Mutations in an antibody Fv against a TUDOR domain-containing protein

The target is the hypervirulence associated TUDOR domain-containing protein, and the sequence used may represent a single domain. Its binding site combines loops with neighbouring strands, presenting hydrophobic side chains and exposed backbone among charged residues. All structures and binding effects described here are inferred by computation, not observed in experiments.

Target sequence: MSEEFKQGDKVEWKTSQGKTTGEVEKKLTSPTEIKGHHVAASKDHPEYLVKSEKTGKEAAHKPDALDKVEE

Starting antibody Fv, numbered sequentially along each chain: VH: EVQLVQSGAEVKKPGSSVKVSCKASGGSFRYSAISWVRQAPGQGLEWMGAIAIVFDATNYAQKFQGRVTITADESTSTAYMELSSLRSEDTAVYYCARRSLDGPPRYYWGQGTLVTVSS VL: NFMLTQPHSVSESPGKTVTISCTRSSGSITSSNVQWYQQRPGSAPTTVIYENSERPSGVPDRFSGSIDSSSNSASLTISGLKTEDEADYYCQSWDSSEEEMIFGGGTKLTVL

Predicted starting complex, target first:
């Protein structure tokens, strides 16, 4: 089952450098295939744009790759 | 309403560069992909490259790699395409086309910018 | 990159139906979505079909798009042809291996 996230949720995910934390910025519902950013989002299978607290960079992740972090 | 307004026509000499602007209004510029597509007189559509604004990520067609630079300025909601080392074969209408990452992925097209390269 | 091959021109009478083909040269047509653009003389392209078969609002339902896996092609079908449908039509897909947008060569539709 996919988790629903909303803008502002604090989340963590895995990177090649280990786990990182950040904040949900936007729900994506359309695919994009720009170099290095393969987003396979659709209306029925959304992905979430997240912003790293450490680097300020954005990435898109499927719901099952994100864990909500308690504050 | 989504609109894309491009800069005006330009006449350039061979060997020079041109920078075409594409100002977006309506919708979310940040969550957009902007493609640049050109059309030589009497010819078809040819993709040059694209930028995904939020990721600050660019991708260029192999044919234009090394000559094209695509950028965007979120503060003015404007994308740019610069083509260097112009040749007569670069005479074309240059279009920007925008689609959403957070909504239906249909393209909206700018009005086009004629760039004429002549000696 | 693969190529998208379209007929150079097609013609048909008002009120009739025309189908414009778009055949992919290598890899499967189903690997990426196909878009269709209409370009009237002197004008910028406009989207008539996206995601294989979806119509943007304002595009008449007499425009339809389809995919045929067996012929490795996409098709744009325009029924009830009107003289205002005279235009160039381009199919477009994405080459995921080269990460490039690919356009078909274009088809001139004449309504006689």
């Amino acid at each position: 089952m996919s988790e629903e996230f909303k803008q502002g949720d604090k989340v963590e995910w895995k990177t090649s450098q280990g786990k990182t934390t950040g904040e949900v910025e936007k729900k994506l519902t359309s695919p994009t295939e720009i170099k290095g950013h393969h987003v396979a989002a659709s209306k029925d299978h959304p992905e979430y744009l997240v912003k790293s607290e450490k680097t300020g960079k954005e990435a898109a992740h499927k719901p099952d790759a994100l864990d909500k972090v308690e504050e | 309403e989504v609109q894309l307004v491009q800069s005006g026509a330009e006449v350039k000499k061979p060997g020079s560069s041109v920078k075409v602007s594409c100002k977006a209004s309506g919708g979310s510029f940040r969550y957009s992909a902007i493609s640049w597509v050109r059309q030589a007189p009497g010819q078809g559509l040819e993709w040059m490259g694209a930028i995904a604004i939020v990721f600050d990520a660019t991708n260029y067609a192999q044919k234009f790699q090394g000559r094209v630079t695509i950028t965007a300025d979120e503060s003015t909601s404007t994308a740019y395409m610069e083509l260097s080392s112009l040749r007569s074969e670069d005479t074309a209408v240059y279009y920007c086309a925008r689609r959403s990452l957070d909504g239906p992925p249909r393209y909206y097209w700018g009005q086009g910018t004629l760039v004429t390269v002549s000696s | 990159n693969f190529m998208l091959t379209q007929p150079h021109s097609v013609s048909e009478s008002p009120g009739k139906t025309v189908t414009i083909s778009c055949t992919r040269s290598s890899g499967s047509i189903t690997s990426s979505n196909v878009q269709w653009y209409q370009q009237r003389p002197g004008s910028a392209p406009t989207t008539v079909i996206y995601e294989n078969s979806e119509r943007p609002s304002g595009v008449p339902d007499r425009f339809s798009g389809s995919i045929d896996s067996s012929s490795n092609s996409a098709s744009l079908t325009i029924s009830g042809l009107k003289t205002e449908d005279e235009a160039d039509y381009y199919c477009q897909s994405w080459d995921s291996s080269e990460e490039e947008m690919i356009f078909g060569g274009g088809t001139k539709l004449t309504v006689l």

In the starting model, heavy Arg30 forms salt bridges with target Glu25 and Glu58, while heavy Tyr31 and Phe55 both lie against target Leu49. CDR-H3 follows the target loop from Thr29 to Thr32, and the light chain meets target Glu33, Lys35 and His38. This design is the initial reference, and any variant that ranks above the reference replaces it.

The first variant, heavy Arg99Leu, ranks higher. The arginine in CDR-H3 hydrogen bonds to the backbone of target Pro31, which the leucine only grazes. Elsewhere, light Ser96 gains a hydrogen bond to target Glu33, and light Glu99 stops packing against target Lys35. Accommodating the large, charged arginine may cost more than its hydrogen bond returns, although the contacts do not settle this. Heavy Leu99 is carried forward.

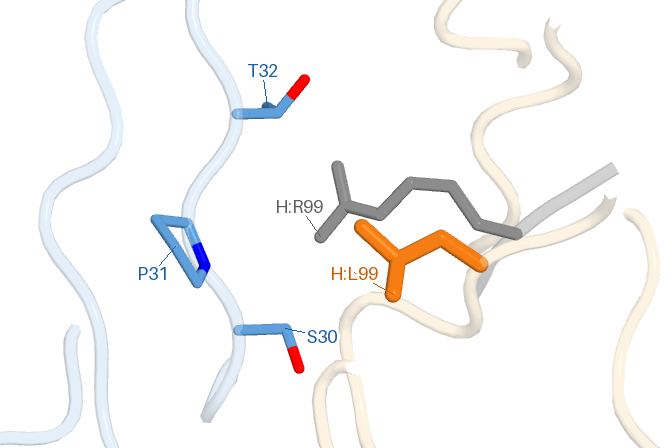
Heavy Arg99Leu is shown beside target Ser30, Pro31 and Thr32, with the old side chain gray, the new one orange and the target residues blue. The close-ups each come from a single predicted structure, whose polar contacts are dashed; the text follows the consensus of the predictions, so the two can differ.

With heavy Ala57Val, heavy Ser100Ala and light Glu99Tyr, computed binding goes down. In CDR-H2, the valine rests on target Ile34, which alanine scarcely reaches. Heavy position 100 keeps its backbone hydrogen bond to target Ser30. In CDR-L3, the tyrosine gives up the glutamate's hydrogen bond to the backbone of target Lys35 and lies against target Ile34 and Lys35. Added packing is evidently no guarantee of improvement, and the decline cannot be assigned to one mutation.

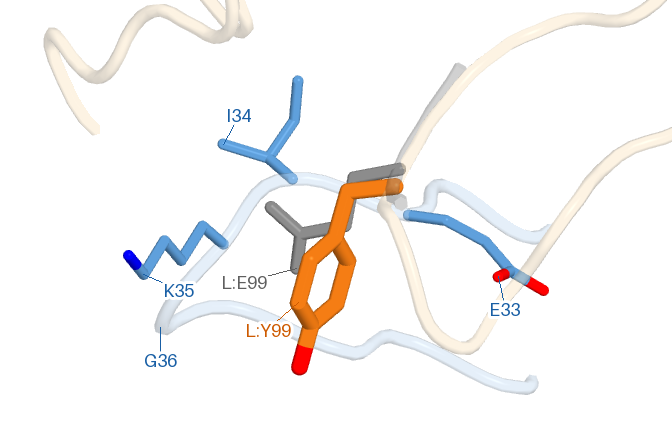
Light Glu99Tyr is shown with target Glu33, Ile34, Lys35 and Gly36.

Combining heavy Phe55Leu, heavy Gly103Asn and light Trp94Tyr is predicted to be severely damaging, and no reliable pose emerges. In the reference, the CDR-H2 phenylalanine spans target His37, Val39, Leu49, Glu58 and Ala59. The glycine's backbone hydrogen bonds to target Thr29 and Ser30, and the tryptophan both packs against and hydrogen bonds to target Glu33. Shrinking either aromatic residue or crowding the glycine's position could be responsible.

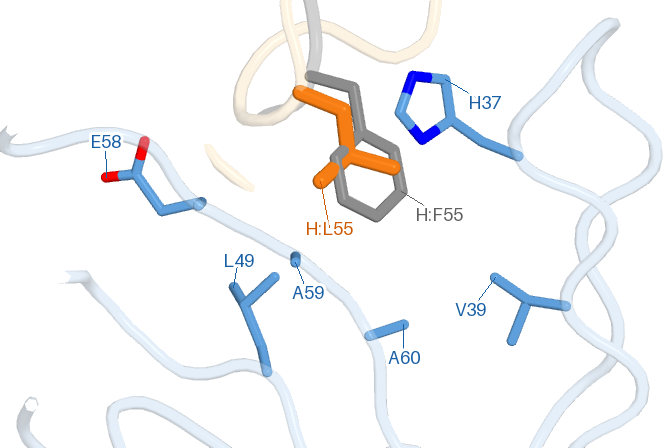
Heavy Phe55Leu is shown among target His37, Val39, Leu49, Glu58 and Ala59.

Heavy Gly103Phe on its own ranks far lower. The variant cannot be placed confidently on the target, so its contacts are unknown. Because the CDR-H3 backbone here comes within hydrogen bonding distance of target Thr29 and Ser30, a bulky ring probably either lacks room or changes the shape of the loop.

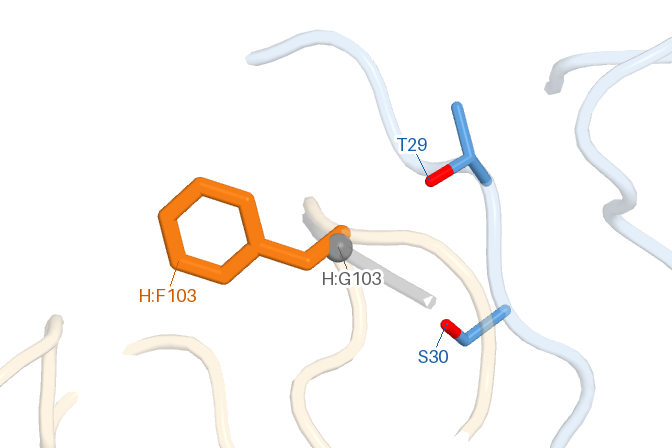
Heavy Gly103Phe is shown next to target Thr29 and Ser30.

The variant carrying heavy Leu99Lys, heavy Gly103Ser and light Glu99Tyr is expected to be a stronger binder. Lysine restores the hydrogen bond to the backbone of target Pro31 with a slimmer end group than arginine's, and the small serine preserves the backbone bonds to target Thr29 and Ser30. The tyrosine again trades a hydrogen bond for packing against target Ile34 and Lys35. Heavy Asn59 gains hydrogen bonds to the backbone of target Glu33 and Lys35, while light Trp94 loses its bond to target Glu33. Since the tyrosine also appears in a lower-ranked variant, the credit belongs to the combination, and all three mutations enter the reference.

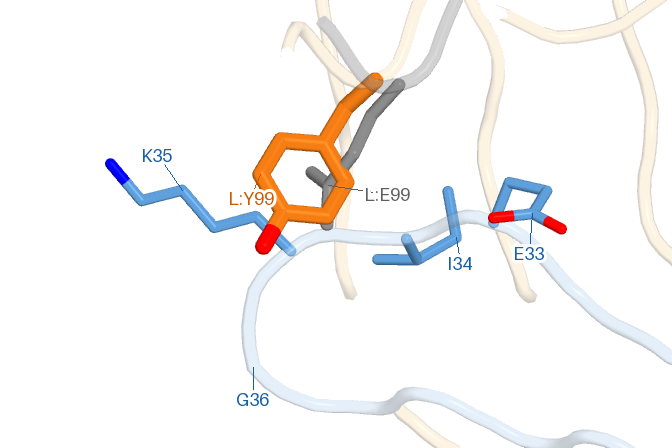
Light Glu99Tyr is shown along the target segment from Glu33 to Gly36.

Heavy Ile51Lys, Ala52Leu and Lys99Ile together rank lower. The new lysine loses a marginal contact with target Ile34, the leucine packs against that residue as alanine already does, and the new isoleucine cannot supply the side-chain hydrogen bond to target Pro31. Heavy Leu101 and Pro105 gain contacts with target Leu28 and Pro31, respectively, but heavy Val54 leaves target Leu49 and heavy Phe55 leaves target Val39. This pattern suggests that CDR-H2 sits less well on the hydrophobic patch.

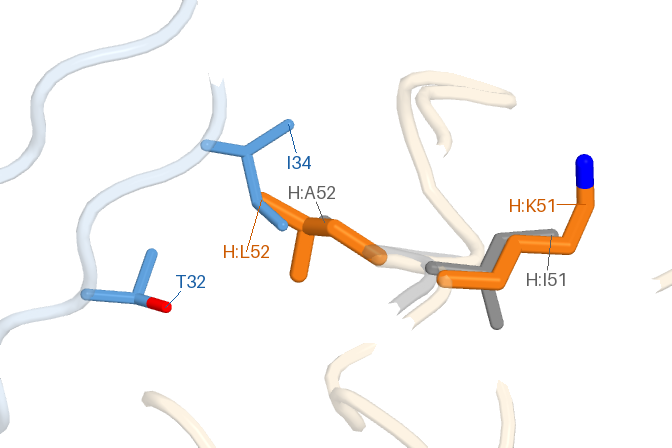
Heavy Ala52Leu and Ile51Lys are shown with target Thr32 and Ile34.

When heavy Leu101Tyr is paired with light Tyr99His, computed binding goes down sharply and the pose becomes uncertain. The reference leucine makes backbone-to-backbone hydrogen bonds with target Thr29 and Ser30 and rests its side chain on target Thr32. A larger ring might disturb that pairing, while histidine offers less surface than tyrosine to target Ile34 and Lys35. The two effects cannot be separated.

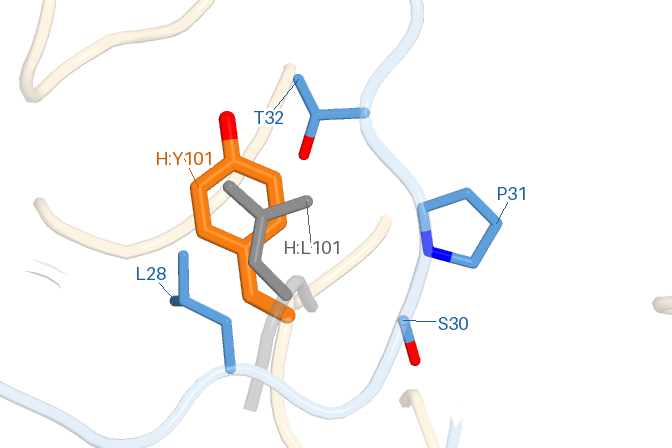
Heavy Leu101Tyr is shown near target Leu28, Ser30, Pro31 and Thr32.

Heavy Tyr31Asn with heavy Ala52Ile is expected to give a much weaker binder, for which no dependable complex is obtained. The CDR-H1 tyrosine hydrogen bonds to target Glu25 and lies across target Glu25, Lys26 and Leu49, a double role for which asparagine is probably too short. The branched isoleucine may also crowd target Ile34, which alanine already reaches.

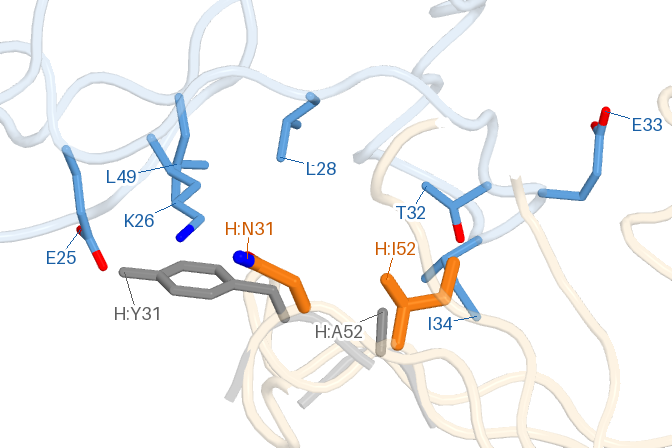
Heavy Tyr31Asn and Ala52Ile are overlaid on the reference pose near target Glu25, Lys26, Ile34 and Leu49.

A variant with heavy Tyr31Ala, Asn59Asp and Ser103Gln ranks far below the reference and has no trustworthy pose. Each mutation has a plausible cost. Alanine removes the ring and hydroxyl that engage target Glu25. Aspartate lacks the hydrogen bond donor of the asparagine, which meets the backbone of target Glu33 and Lys35. Glutamine adds bulk beside target Thr29 and Ser30.

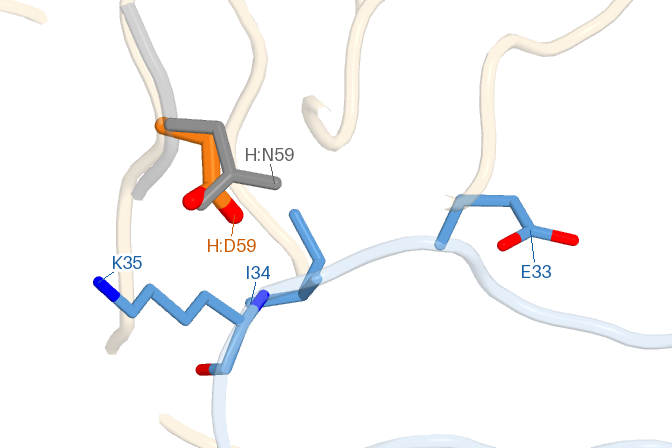
Heavy Asn59Asp is overlaid on the reference pose beside target Glu33, Ile34 and Lys35.

The pair heavy Ile53Val and Ser100Ala is predicted to be advantageous. Neither residue at heavy position 53 has a persistent contact with the target, and heavy position 100 only brushes target Ser30 before and after. The contacts therefore do not explain the gain, which might arise within the antibody's own loops. Both mutations are kept.

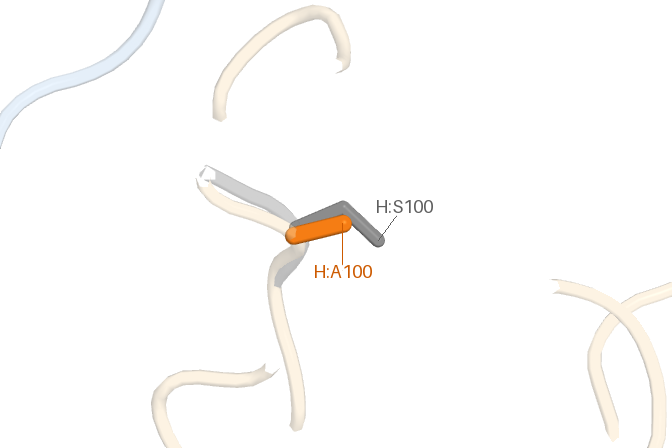
Heavy Ser100Ala is shown with no target residue near enough to be drawn.

Introducing heavy Phe55Trp, heavy Ser103Ala and light Tyr99Asn lowers computed binding greatly. The tryptophan retains most of the phenylalanine's partners, exchanges target Ala59 for Thr32 and hydrogen bonds to the backbone of target Glu58. The alanine's backbone bonds to target Thr29 as well as Ser30. However, the asparagine only skims target Glu33 and Lys35, losing the tyrosine's packing on the latter, and heavy Ala57 parts from target His37. The lost packing, or strain from fitting the larger indole, may outweigh the new hydrogen bonds.

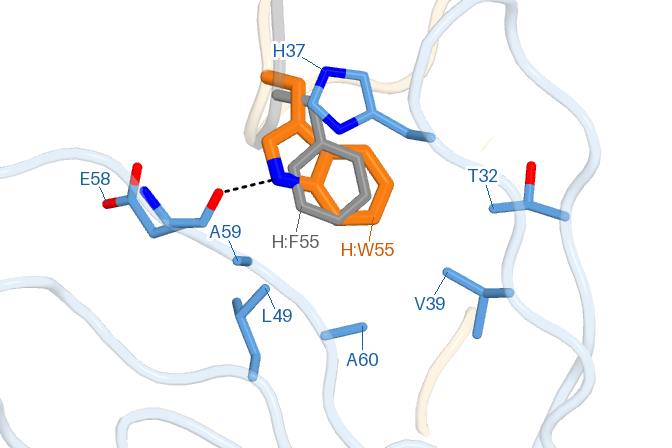
Heavy Phe55Trp is shown among target Thr32, His37, Val39, Leu49 and Glu58.

Heavy Tyr31Arg, Phe55Pro and Ser103Phe are jointly predicted to be highly damaging, leaving the binding mode unresolved. Both aromatic rings that meet target Leu49 are removed, and proline also constrains the CDR-H2 backbone. At heavy position 103, where serine's backbone bonds to target Ser30, phenylalanine is already unfavourable when introduced alone.

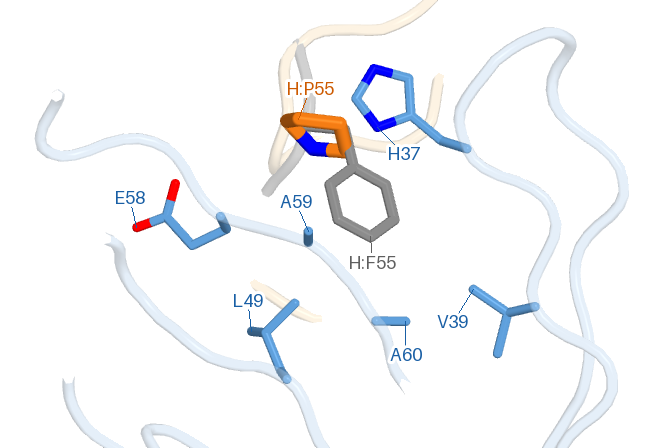
Heavy Phe55Pro is overlaid on the reference pose with target His37, Val39, Leu49 and Glu58.

The combination of heavy Phe55Leu, heavy Asp102Ser and light Tyr99His ranks much lower. Leucine still meets target Leu49, Glu58 and Ala59 but falls short of target His37 and Val39. Serine replaces the aspartate's salt bridge to target Lys26 with glancing contacts, and histidine leaves target Lys35 and only just reaches target His38. Heavy Asn59 gains packing on target Lys35 and heavy Ser103 a backbone bond to target Thr29, apparently too little to compensate.

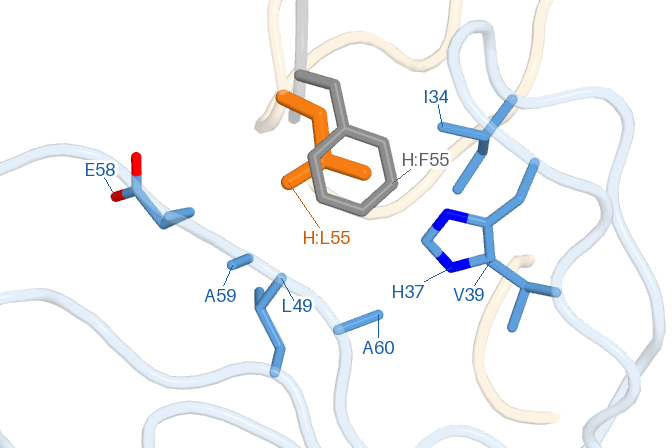
Heavy Phe55Leu is shown with target Ile34, His37, Val39, Leu49 and Glu58.

With light Ser32Gly, Glu98Val and Tyr99Glu, the Fv is expected to be a far weaker binder. Glycine loses a faint contact with target Glu33, and light position 98 has no stable partner before or after. The glutamate at light position 99 packs against target Lys35 and bonds to its backbone, while heavy Ala57 loses target His37. These modest changes do not account well for so large a decline.

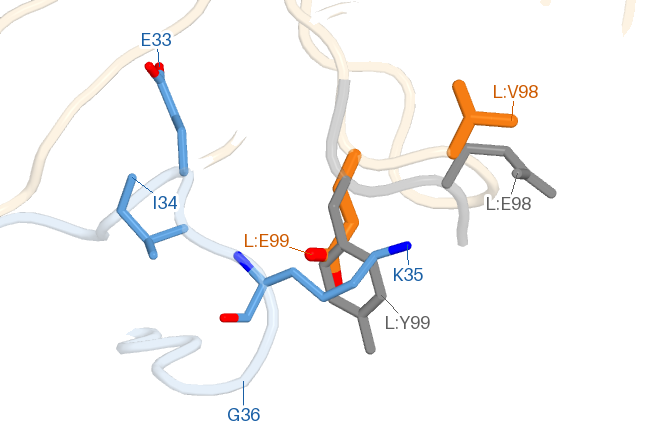
Light Tyr99Glu and Glu98Val are shown beside target Glu33, Ile34, Lys35 and Gly36.

For heavy Ala33Leu, Ala57Val and Arg106Glu, computed binding goes up. The CDR-H1 leucine packs against target Glu33 and Ile34, whereas alanine only grazes target Thr32. The valine keeps target His37 and adds Ile34, and heavy position 106 remains without a lasting target contact. Heavy Lys99 gains a salt bridge to target Glu33, heavy Phe55 reaches target Thr32 and heavy Ser103 bonds to target Thr29, although heavy Asn59 loses its bonds to the target backbone. Better hydrophobic enclosure of target Ile34 may contribute, but no mutation is isolated, and the valine also occurs in an earlier, lower-ranked variant. All three are retained.

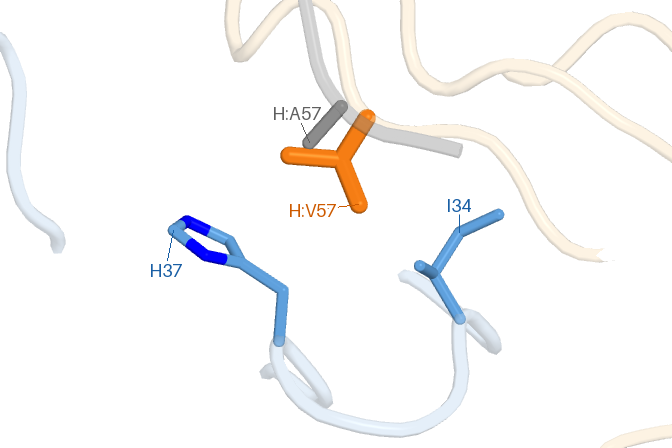
Heavy Ala57Val is shown with target Ile34 and His37.

Heavy Leu33Ala with heavy Lys99Arg, restoring two starting residues, ranks far lower and yields no convincing pose. Alanine presumably gives up the packing on target Glu33 and Ile34. Arginine keeps the positive charge but may not fit as lysine does between target Pro31 and Glu33. That reading agrees with the earlier benefit of removing arginine, though either mutation could dominate here.

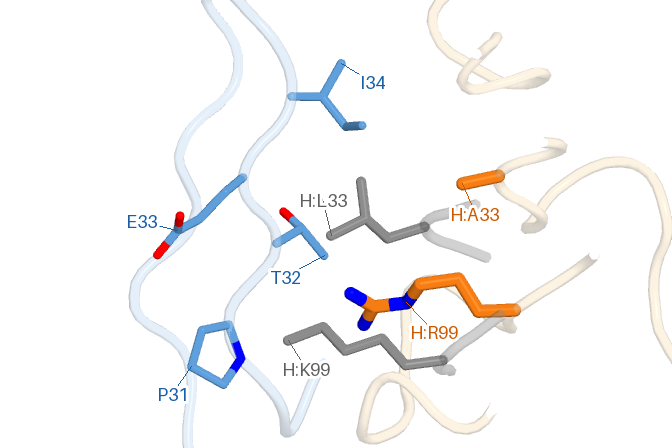
Heavy Lys99Arg and Leu33Ala are shown along the target segment from Pro31 to Ile34.

The best design overall is thus the reference carrying heavy Ala33Leu, Ile53Val, Ala57Val, Arg99Lys, Ser100Ala, Gly103Ser and Arg106Glu, together with light Glu99Tyr. It ranks far higher than the starting Fv, and its interface is predicted with confidence.

Final sequence: VH: EVQLVQSGAEVKKPGSSVKVSCKASGGSFRYSLISWVRQAPGQGLEWMGAIAVVFDVTNYAQKFQGRVTITADESTSTAYMELSSLRSEDTAVYYCARKALDSPPEYYWGQGTLVTVSS VL: NFMLTQPHSVSESPGKTVTISCTRSSGSITSSNVQWYQQRPGSAPTTVIYENSERPSGVPDRFSGSIDSSSNSASLTISGLKTEDEADYYCQSWDSSEYEMIFGGGTKLTVL

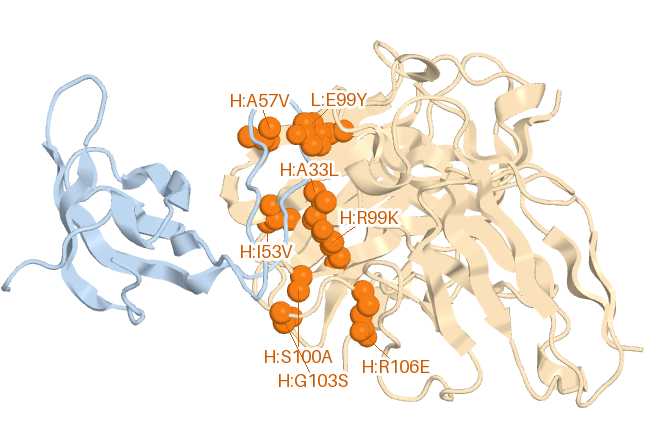
The final complex is shown with the target pale blue, the Fv pale orange and the side chains that differ from the start as orange spheres.

Against this target, the predictions favour aromatic and aliphatic packing bordered by complementary charges. Heavy Tyr31 and Phe55 cover the patch around target Leu49, while heavy Leu33, Ala52 and Val57 surround target Ile34. Light Trp94 lies on target Glu33, and light Tyr99 extends along target Glu33 to Lys35 and hydrogen bonds to target His38. In the final model, basic heavy Arg30 pairs with target Glu25 and Glu58, and heavy Lys99 with target Glu33. Acidic heavy Asp102 and light Glu98 pair with target Lys26 and Lys35, respectively. The backbone of CDR-H3 engages target Thr29 and Ser30 through heavy Leu101 and a small residue, serine in the best design, at heavy position 103.

The predictions argue most directly against a bulky ring at heavy position 103 and arginine at heavy position 99, the two cases tested by single mutations. On the less specific evidence of combined mutations, they also disfavour replacing heavy Tyr31, Phe55, Leu101 or Asp102, exchanging light Tyr99 for a smaller polar residue, and enlarging heavy Ala52. The favoured designs add packing around target Ile34 while keeping the aromatic contacts and the CDR-H3 backbone pairing intact.